Refining a minibinder against GSK3-beta interaction protein

This site on GSK3-beta interaction protein sets a greasy surface beside charged groups. A helical stretch of phenylalanine and leucines is bordered by arginine, lysine and aspartate, so a binder has to cover the hydrocarbon without stranding the charges away from water.

Target sequence: MEVDCKPEDLSKCSYDERCVELGEVKDMRLEAEAVVNDVLFAVSDMHVSHNLSSGLDVAYINVETREGNRYCLELTEAGLKVVGHTFDKVNDGLSSQYHETVYSLLDSLSPGYREAFGNALLQRLERLKQNGQ

Starting binder, 76 residues: SKRELREVLKRLWIYFSNRYGEEAKEIFRYLYELFDGGSEDKEELMRVLEKILEKFKDDEEIKRFIELLMEIIESQ

Predicted structure:
Amino acid sequence: MEVDCKPEDLSKCSYDERCVELGEVKDMRLEAEAVVNDVLFAVSDMHVSHNLSSGLDVAYINVETREGNRYCLELTEAGLKVVGHTFDKVNDGLSSQYHETVYSLLDSLSPGYREAFGNALLQRLERLKQNGQ
Amino acid sequence: SKRELREVLKRLWIYFSNRYGEEAKEIFRYLYELFDGGSEDKEELMRVLEKILEKFKDDEEIKRFIELLMEIIESQ
């Protein structure tokens, strides 16, 4: 059972089931990595910011949508919101709404995200239909 | 597999609840939980899917996804 993973080997590999199970004490840096891993397939680029200060209560995520638009997102217990329109930069004058989930936020920002998410879902359903025969 | 179908139902819940409000969120949540709870009651699953199809009959996207699900469940 091999699961004694060293951070350098698997820290970015996959959405770890243990991280999902550890939702009792929220480390927003870990939550941000889980968020990125969950939706990366539907955007052009996405990663947790290491240039902005983060901790147990706040993390920042950079995302480039399929349309080529860039955003800096803030993740807290309140959810996610856009805090900037460039990587690693917070725009103090920006007024934006918290979304409870990354899915809601990306749906509002990116038709390409929605299309990619829906297409991937249809592809999974088609595979299940074929495999169920 | 059943594991992959469960993941698909979870993703459907995510996908449609963000676009259709609380009623859709609750119906797709119920569908996911019915399947995740290990229900082998195919008739109940089909009944829920038919209810979704009726409630959202003017939405071609929901219709497409639900019809595929019904085919998968019928083939089991």

The binder meets the target mainly through its first and fourth helices. Each round alters the template, meaning the best design so far, and is compared with it. All structures and binding effects here come from computer models and are not laboratory measurements.

Round 1 makes the change Phe65→Met in the fourth helix, where the ring rests against the target's Leu121, Leu122 and Leu125. Predicted binding is about the same, and the template stays. Methionine keeps those partners and adds the target's Gly118, while the binder's Tyr15 loses touch with the target's Arg114. A flexible hydrophobic chain seems an adequate stand-in here.

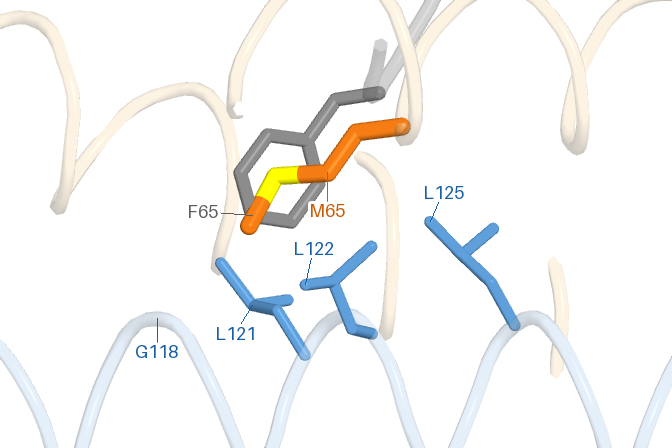
Phe65→Met beside Gly118, Leu121, Leu122 and Leu125, with the old side chain gray, the new one orange and target residues blue. Here and below, any dashes link polar atoms that lie close in one sampled model; the text goes by what most predictions agree on, which may be fewer bonds.

Round 2 tries Leu12→Phe in the first helix, at a contact with the target's Leu121. The variant is predicted to bind worse and is dropped. The ring reaches no new partner, and the binder's Ile72 loses contact with the target's Leu128. The extra bulk may disturb the seating of the helices.

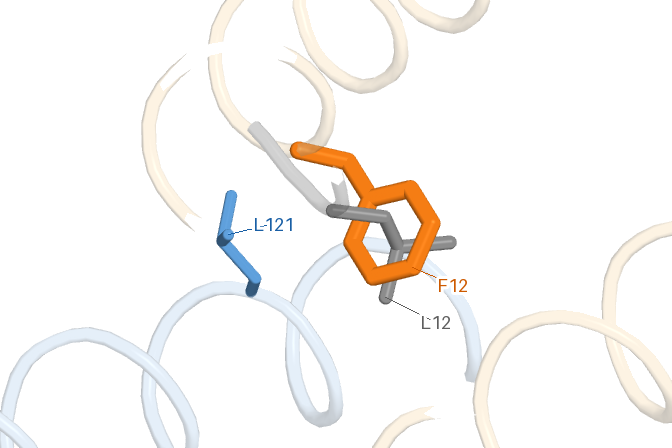
Leu12→Phe next to the target's Leu121.

Round 3 brings Ser75→Gln at the end of the fourth helix, where serine only grazes the target's Gly132. Expected affinity is essentially unchanged, so serine stays. Glutamine also brushes the target's Leu128, Lys129 and Gln133, but such glancing contacts probably bury little surface.

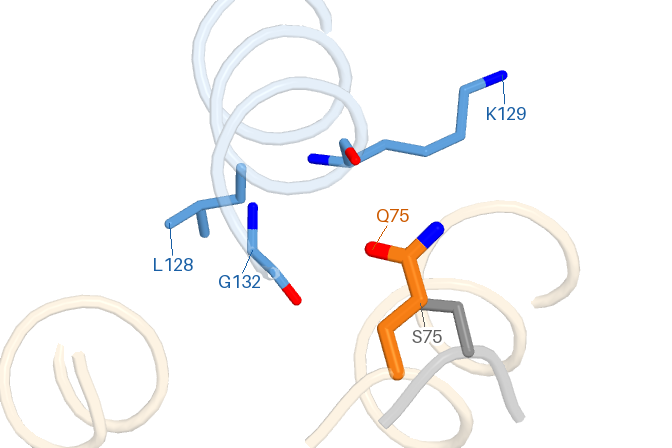
Ser75→Gln with the target's Leu128, Lys129 and Gly132.

Round 4 combines Val8→Trp, Leu12→Phe, Leu68→Phe and Glu71→Asp. Val8 lies against the target's Arg124, Leu125 and Leu128, and Leu12 against its Leu121. Leu68 meets the target's Leu125 and Lys129, and Glu71 forms a salt bridge with that lysine. The result is a large predicted loss, and the set is discarded. No reliable bound arrangement emerges. Three larger aromatic side chains may overcrowd the interface, though no single change can be blamed.

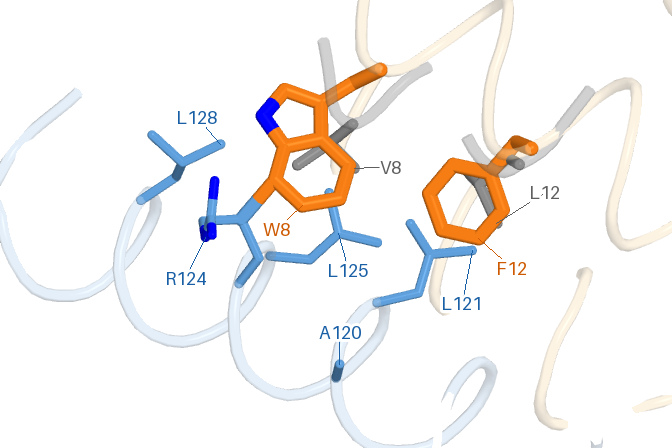
Val8→Trp and Leu12→Phe near the target's Leu121, Arg124, Leu125 and Leu128.

Round 5 introduces Glu4→Lys, Glu7→Lys and Arg19→Lys. The first-helix glutamates touch the target's Leu128 and, faintly, Arg124, respectively, while Arg19, in the following loop, lies against the target's Arg114. This variant is predicted to bind far worse and is set aside. Its position on the target is uncertain, but turning two acids into bases near the target's Arg124 plausibly creates repulsion.

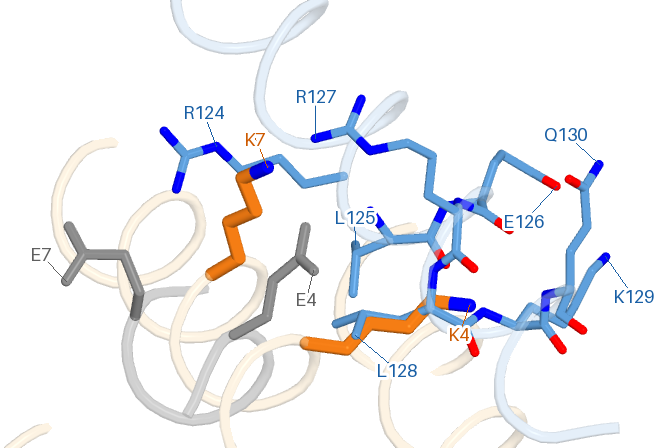
Glu4→Lys and Glu7→Lys, laid onto the template's pose, near the target's Arg124, Arg127 and Leu128.

Round 6 tests Asn18→Leu at the end of the first helix, where asparagine touches the target's Ser104. The change is expected to enhance affinity and enters the template. Leucine keeps that contact and extends to the target's Tyr103 and Asp107. It probably covers the edge of this patch without the cost of stripping water from an amide, and it also favors a helix more than asparagine does.

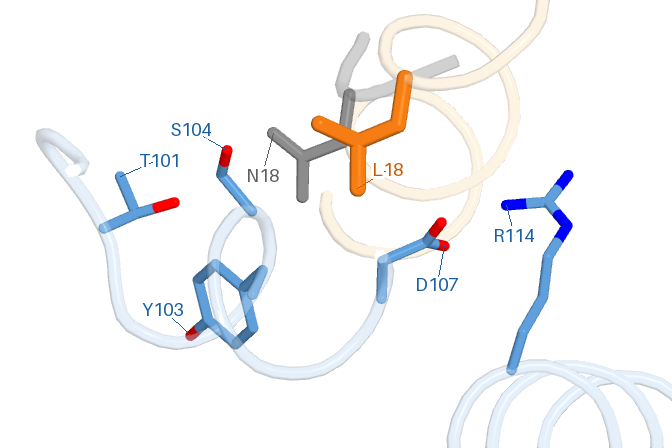
Asn18→Leu with the target's Tyr103, Ser104 and Asp107.

Round 7 returns to Phe65→Met, with the ring still against the target's Leu121, Leu122 and Leu125. On this template it is predicted to bind worse, so phenylalanine stays. Methionine makes the same contacts as in round 1, but the binder's Tyr15 loses its contact and backbone hydrogen bond with the target's Arg114, and the binder's Arg11 leaves the target's Leu121. The cost seems to arise elsewhere in the interface and to depend on the surrounding sequence.

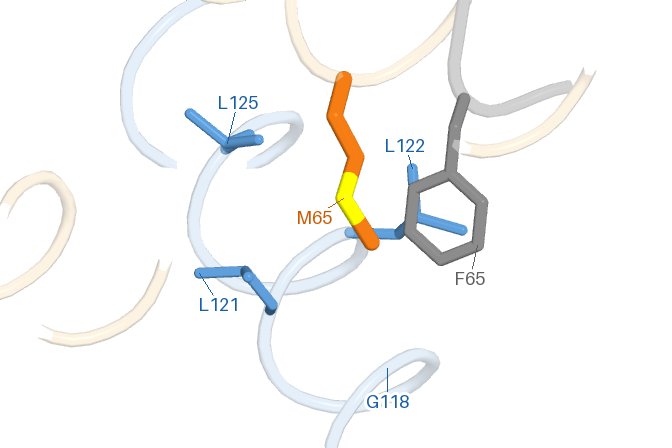
Phe65→Met among the target's Gly118, Leu121, Leu122 and Leu125.

Round 8 makes Val8→Ile, Arg11→Gln and Ile14→His along the first helix. Val8 touches the target's Arg124 and Leu125, and Ile14 its Tyr103. Arg11 lies across the target's Phe117 and Leu121 and forms a salt bridge with its Asp38. The set is expected to reduce affinity sharply and is not kept. Ile8 and His14 retain the old partners, while Gln11 trades the salt bridge for a hydrogen bond to the target's Arg124. The binder's Tyr15 and Arg19 also lose polar links to the target's Arg114 and Asp107, respectively. These losses may add up, but their shares cannot be separated.

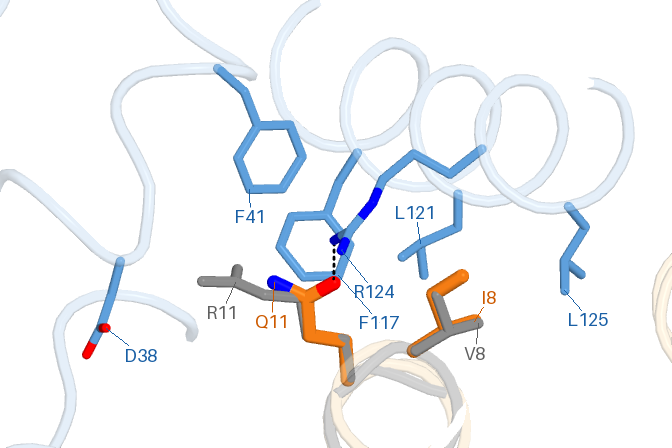
Arg11→Gln and Val8→Ile, with the old binder laid onto the new pose, near the target's Asp38, Phe117, Leu121, Arg124 and Leu125.

Round 9 joins Val8→Ile with Leu9→Ile, Lys10→Glu and, in the second helix, Phe35→Ala. Only Val8 has steady partners, the target's Arg124 and Leu125. The outcome is a predicted gain, and all four changes are carried forward. Ile8 keeps the same partners and the other three remain off the interface, but the binder's Glu4 and Glu7 now form salt bridges with the target's Arg124. A small shift of the helix or its more negative charge could be responsible, though no change is isolated.

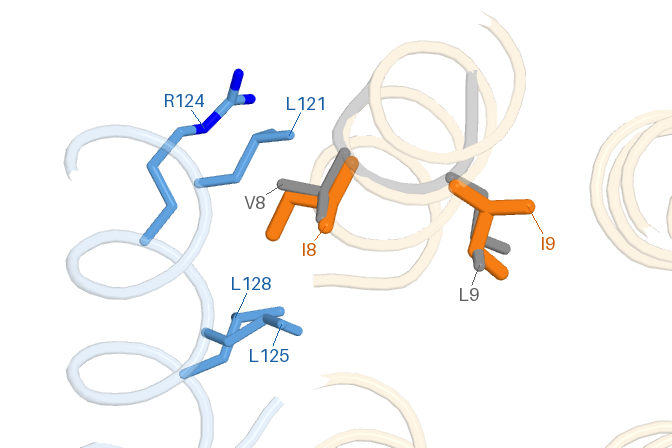
Val8→Ile and Leu9→Ile with the target's Leu121, Arg124, Leu125 and Leu128.

Round 10 makes Tyr20→His in the loop after the first helix, Leu49→Ala in the third helix, and Ser75→Gln. None of the old residues contacts the target steadily. The variant is predicted to bind better and becomes the template. His20 grazes the target's Arg114, Gln75 brushes the same residues as in round 3, and Ala49 stays away. The binder's Ile14 gains the target's Phe117, while its Phe65 loses the target's Leu125. These modest shifts do not clearly explain the gain, and Gln75 alone made no difference earlier.

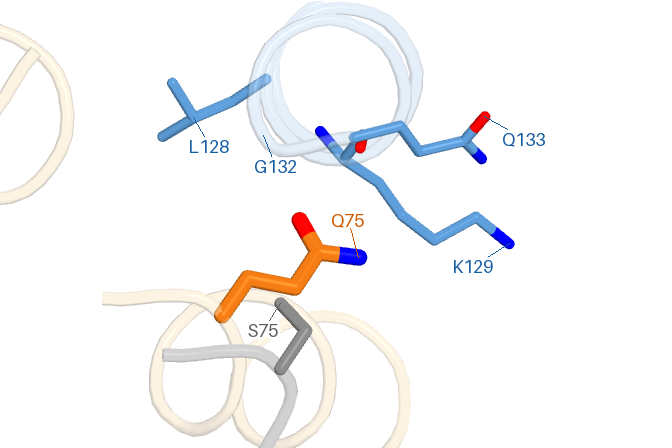
Ser75→Gln beside the target's Leu128, Lys129, Gly132 and Gln133.

Round 11 tries Ser1→Met, Ile8→Tyr and Leu68→Glu. Ser1 skims the target's Leu128, Ile8 sits against its Arg124, Leu125 and Leu128, and Leu68 touches its Leu125. A large predicted loss follows, leaving the template as it is. New contacts do form with the target: Met1 with Asn131, Tyr8 with Leu121, and Glu68 in a salt bridge with Lys129. However, the binder's Tyr15 and Arg19 lose hydrogen bonds at the other end of the site. A bulky ring and a charge placed against leucine may cost more than the added contacts return.

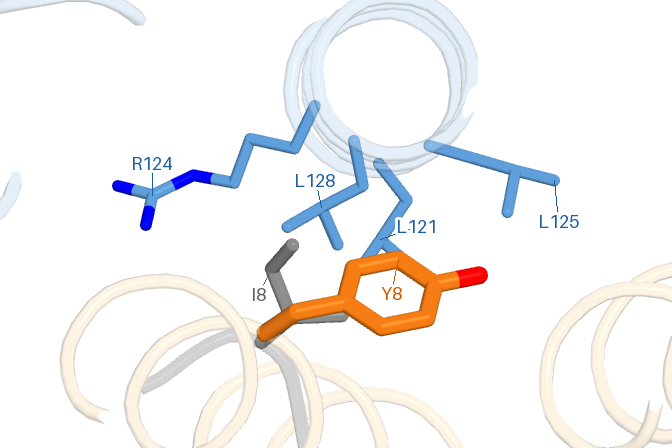
Ile8→Tyr against the target's Leu121, Arg124, Leu125 and Leu128.

Round 12 makes the single change Arg11→Lys, where arginine spans the target's Phe117 and Leu121 to pair with its Asp38. Lysine is expected to reduce affinity and is not adopted. It keeps all three partners and no longer sits close to the target's positive Arg124, so the contacts do not explain the loss. Arginine's broad, flat tip may simply fit better.

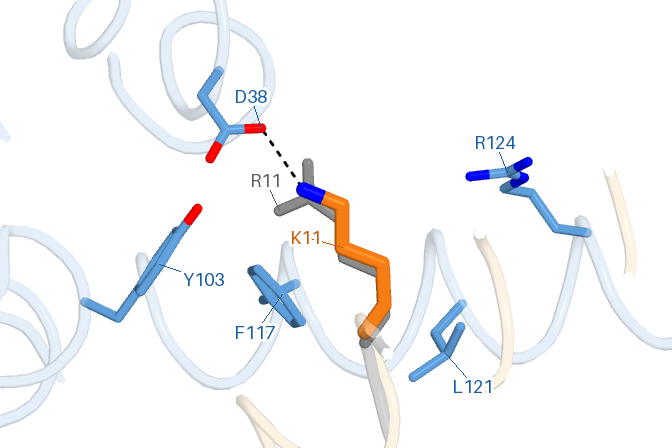
Arg11→Lys with the target's Asp38, Phe117, Leu121 and Arg124.

Round 13 combines Arg11→Ile, Leu18→Phe and Arg19→Val. Arg11 has the partners just described, and Leu18 covers the target's Tyr103, Ser104 and Asp107. Arg19 now forms a salt bridge and a backbone hydrogen bond with that aspartate. The variant is predicted to bind much worse and is dropped. The model finds no dependable placement for it. Removing both links to the target's aspartates is a possible cause, as is crowding by the new ring.

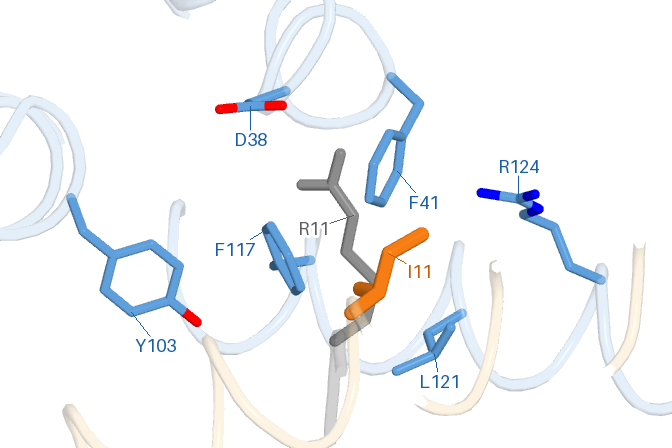
Arg11→Ile near the target's Asp38, Tyr103, Phe117 and Leu121.

Round 14 brings Leu5→Met, Arg11→Gly and Glu71→Met. Leu5 touches the target's Leu128, while Arg11 and Glu71 pair with its Asp38 and Lys129, respectively. Predicted affinity holds roughly level, and the template is retained. Both salt bridges vanish, Met5 and Gly11 make only faint contacts, and Met71 still lies along the lysine. The contacts do not account for this tolerance, which cautions against treating either bridge as essential.

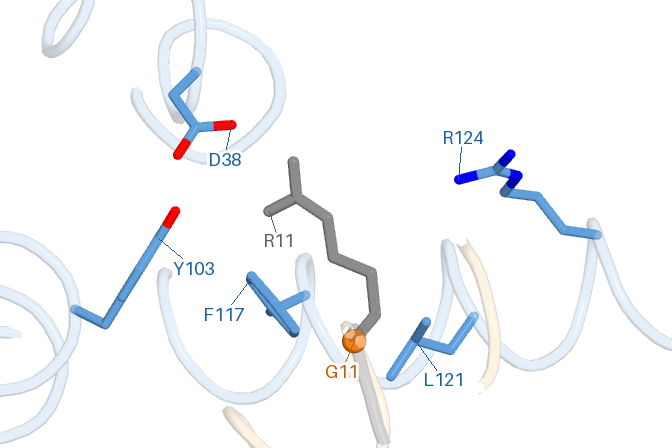
Arg11→Gly near the target's Asp38, Phe117 and Leu121.

Round 15 tests Ile8→Val, Ile27→Met and Phe65→Met. Ile8 meets the target's Arg124, Leu125 and Leu128, Phe65 meets its Gly118, Leu121 and Leu122, and Ile27 in the second helix has no steady target partner. There is no clear change in predicted binding, so none is kept. Val8 preserves its predecessor's contacts, Met27 remains off the interface, and Met65 adds the target's Leu125. Swaps between similar hydrophobic residues appear tolerable in this combination.

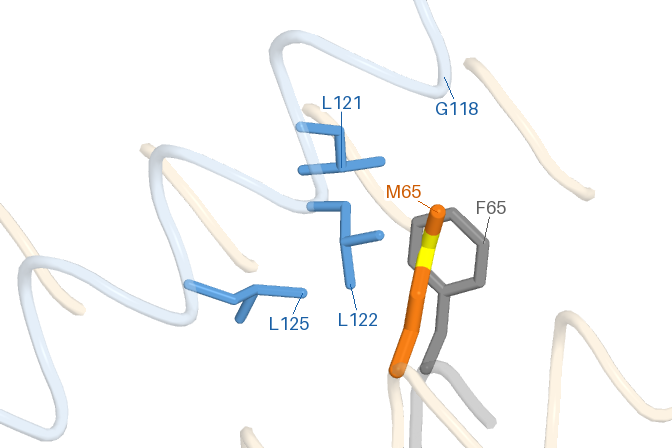
Phe65→Met with the target's Gly118, Leu121, Leu122 and Leu125.

Round 16 makes Arg19→Lys, Glu61→Tyr, Arg64→Glu and Ile72→Arg. Arg19 pairs with the target's Asp107. Along the fourth helix, Glu61 grazes the target's Arg114, Arg64 touches its Leu122, and Ile72 nestles against its Leu125, Leu128 and Lys129. The set is expected to reduce affinity greatly and is discarded. No trustworthy complex is obtained. Arg72 is one suspect, since it would put positive charge among leucines and beside a lysine, but it is not tested alone.

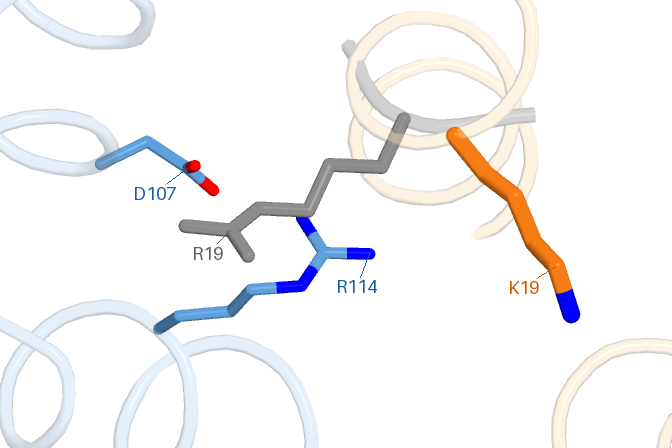
Arg19→Lys, laid onto the template's pose, with the target's Asp107 and Arg114.

Round 17 tries Arg11→Leu, again at the contact with the target's Asp38, Phe117 and Leu121. It is predicted to bind worse, and arginine stays. Leucine keeps the hydrophobic contacts but gives up the salt bridge, and the binder's Ile14 loses the target's Phe117. Since lysine keeps the bridge yet loses ground, and the glycine variant holds level without it, local fit probably matters beyond charge alone.

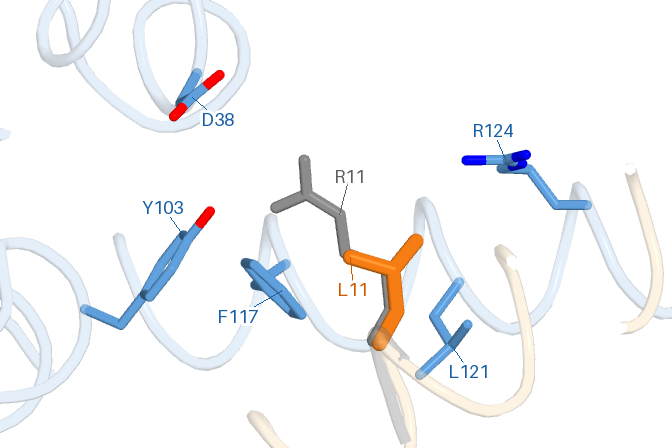
Arg11→Leu with the target's Asp38, Tyr103, Phe117 and Leu121.

The best design overall is the template from round 10. It carries Val8→Ile, Leu9→Ile, Lys10→Glu, Asn18→Leu, Tyr20→His, Phe35→Ala, Leu49→Ala and Ser75→Gln, and is predicted to bind far better than the starting binder, with a confidently modelled interface.

Final binder: SKRELREIIERLWIYFSLRHGEEAKEIFRYLYELADGGSEDKEELMRVAEKILEKFKDDEEIKRFIELLMEIIEQQ

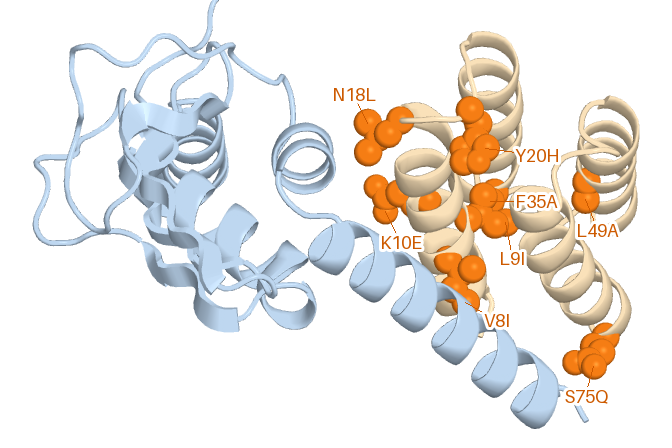
The final complex, with the target pale blue, the binder pale orange and side chains that differ from the start as orange spheres.

The predictions favor a binder that covers the target's Leu121, Leu122, Leu125 and Leu128 with closely fitting hydrophobic side chains. That means isoleucine or valine at binder position 8, leucine at 12, 68 and 69, isoleucine at 72, and phenylalanine at 65, where methionine is at best equal. Near the target's Tyr103 and Phe117, the binder's Ile14, Tyr15 and Leu18 continue the cover, and Leu18 is the only change that gives a predicted gain by itself.

Around the rim, the favored design places Glu7 by the target's Arg124, Arg19 by its Asp107 and Glu71 by its Lys129. At binder position 11, facing the target's Asp38, arginine is preferred to lysine or leucine, although its salt bridge appears dispensable in one combination. The predictions argue against phenylalanine at position 12 and, on the weaker evidence of combined changes, against aromatic bulk at 8, charges at 68 or 72, and lysines at 4 and 7.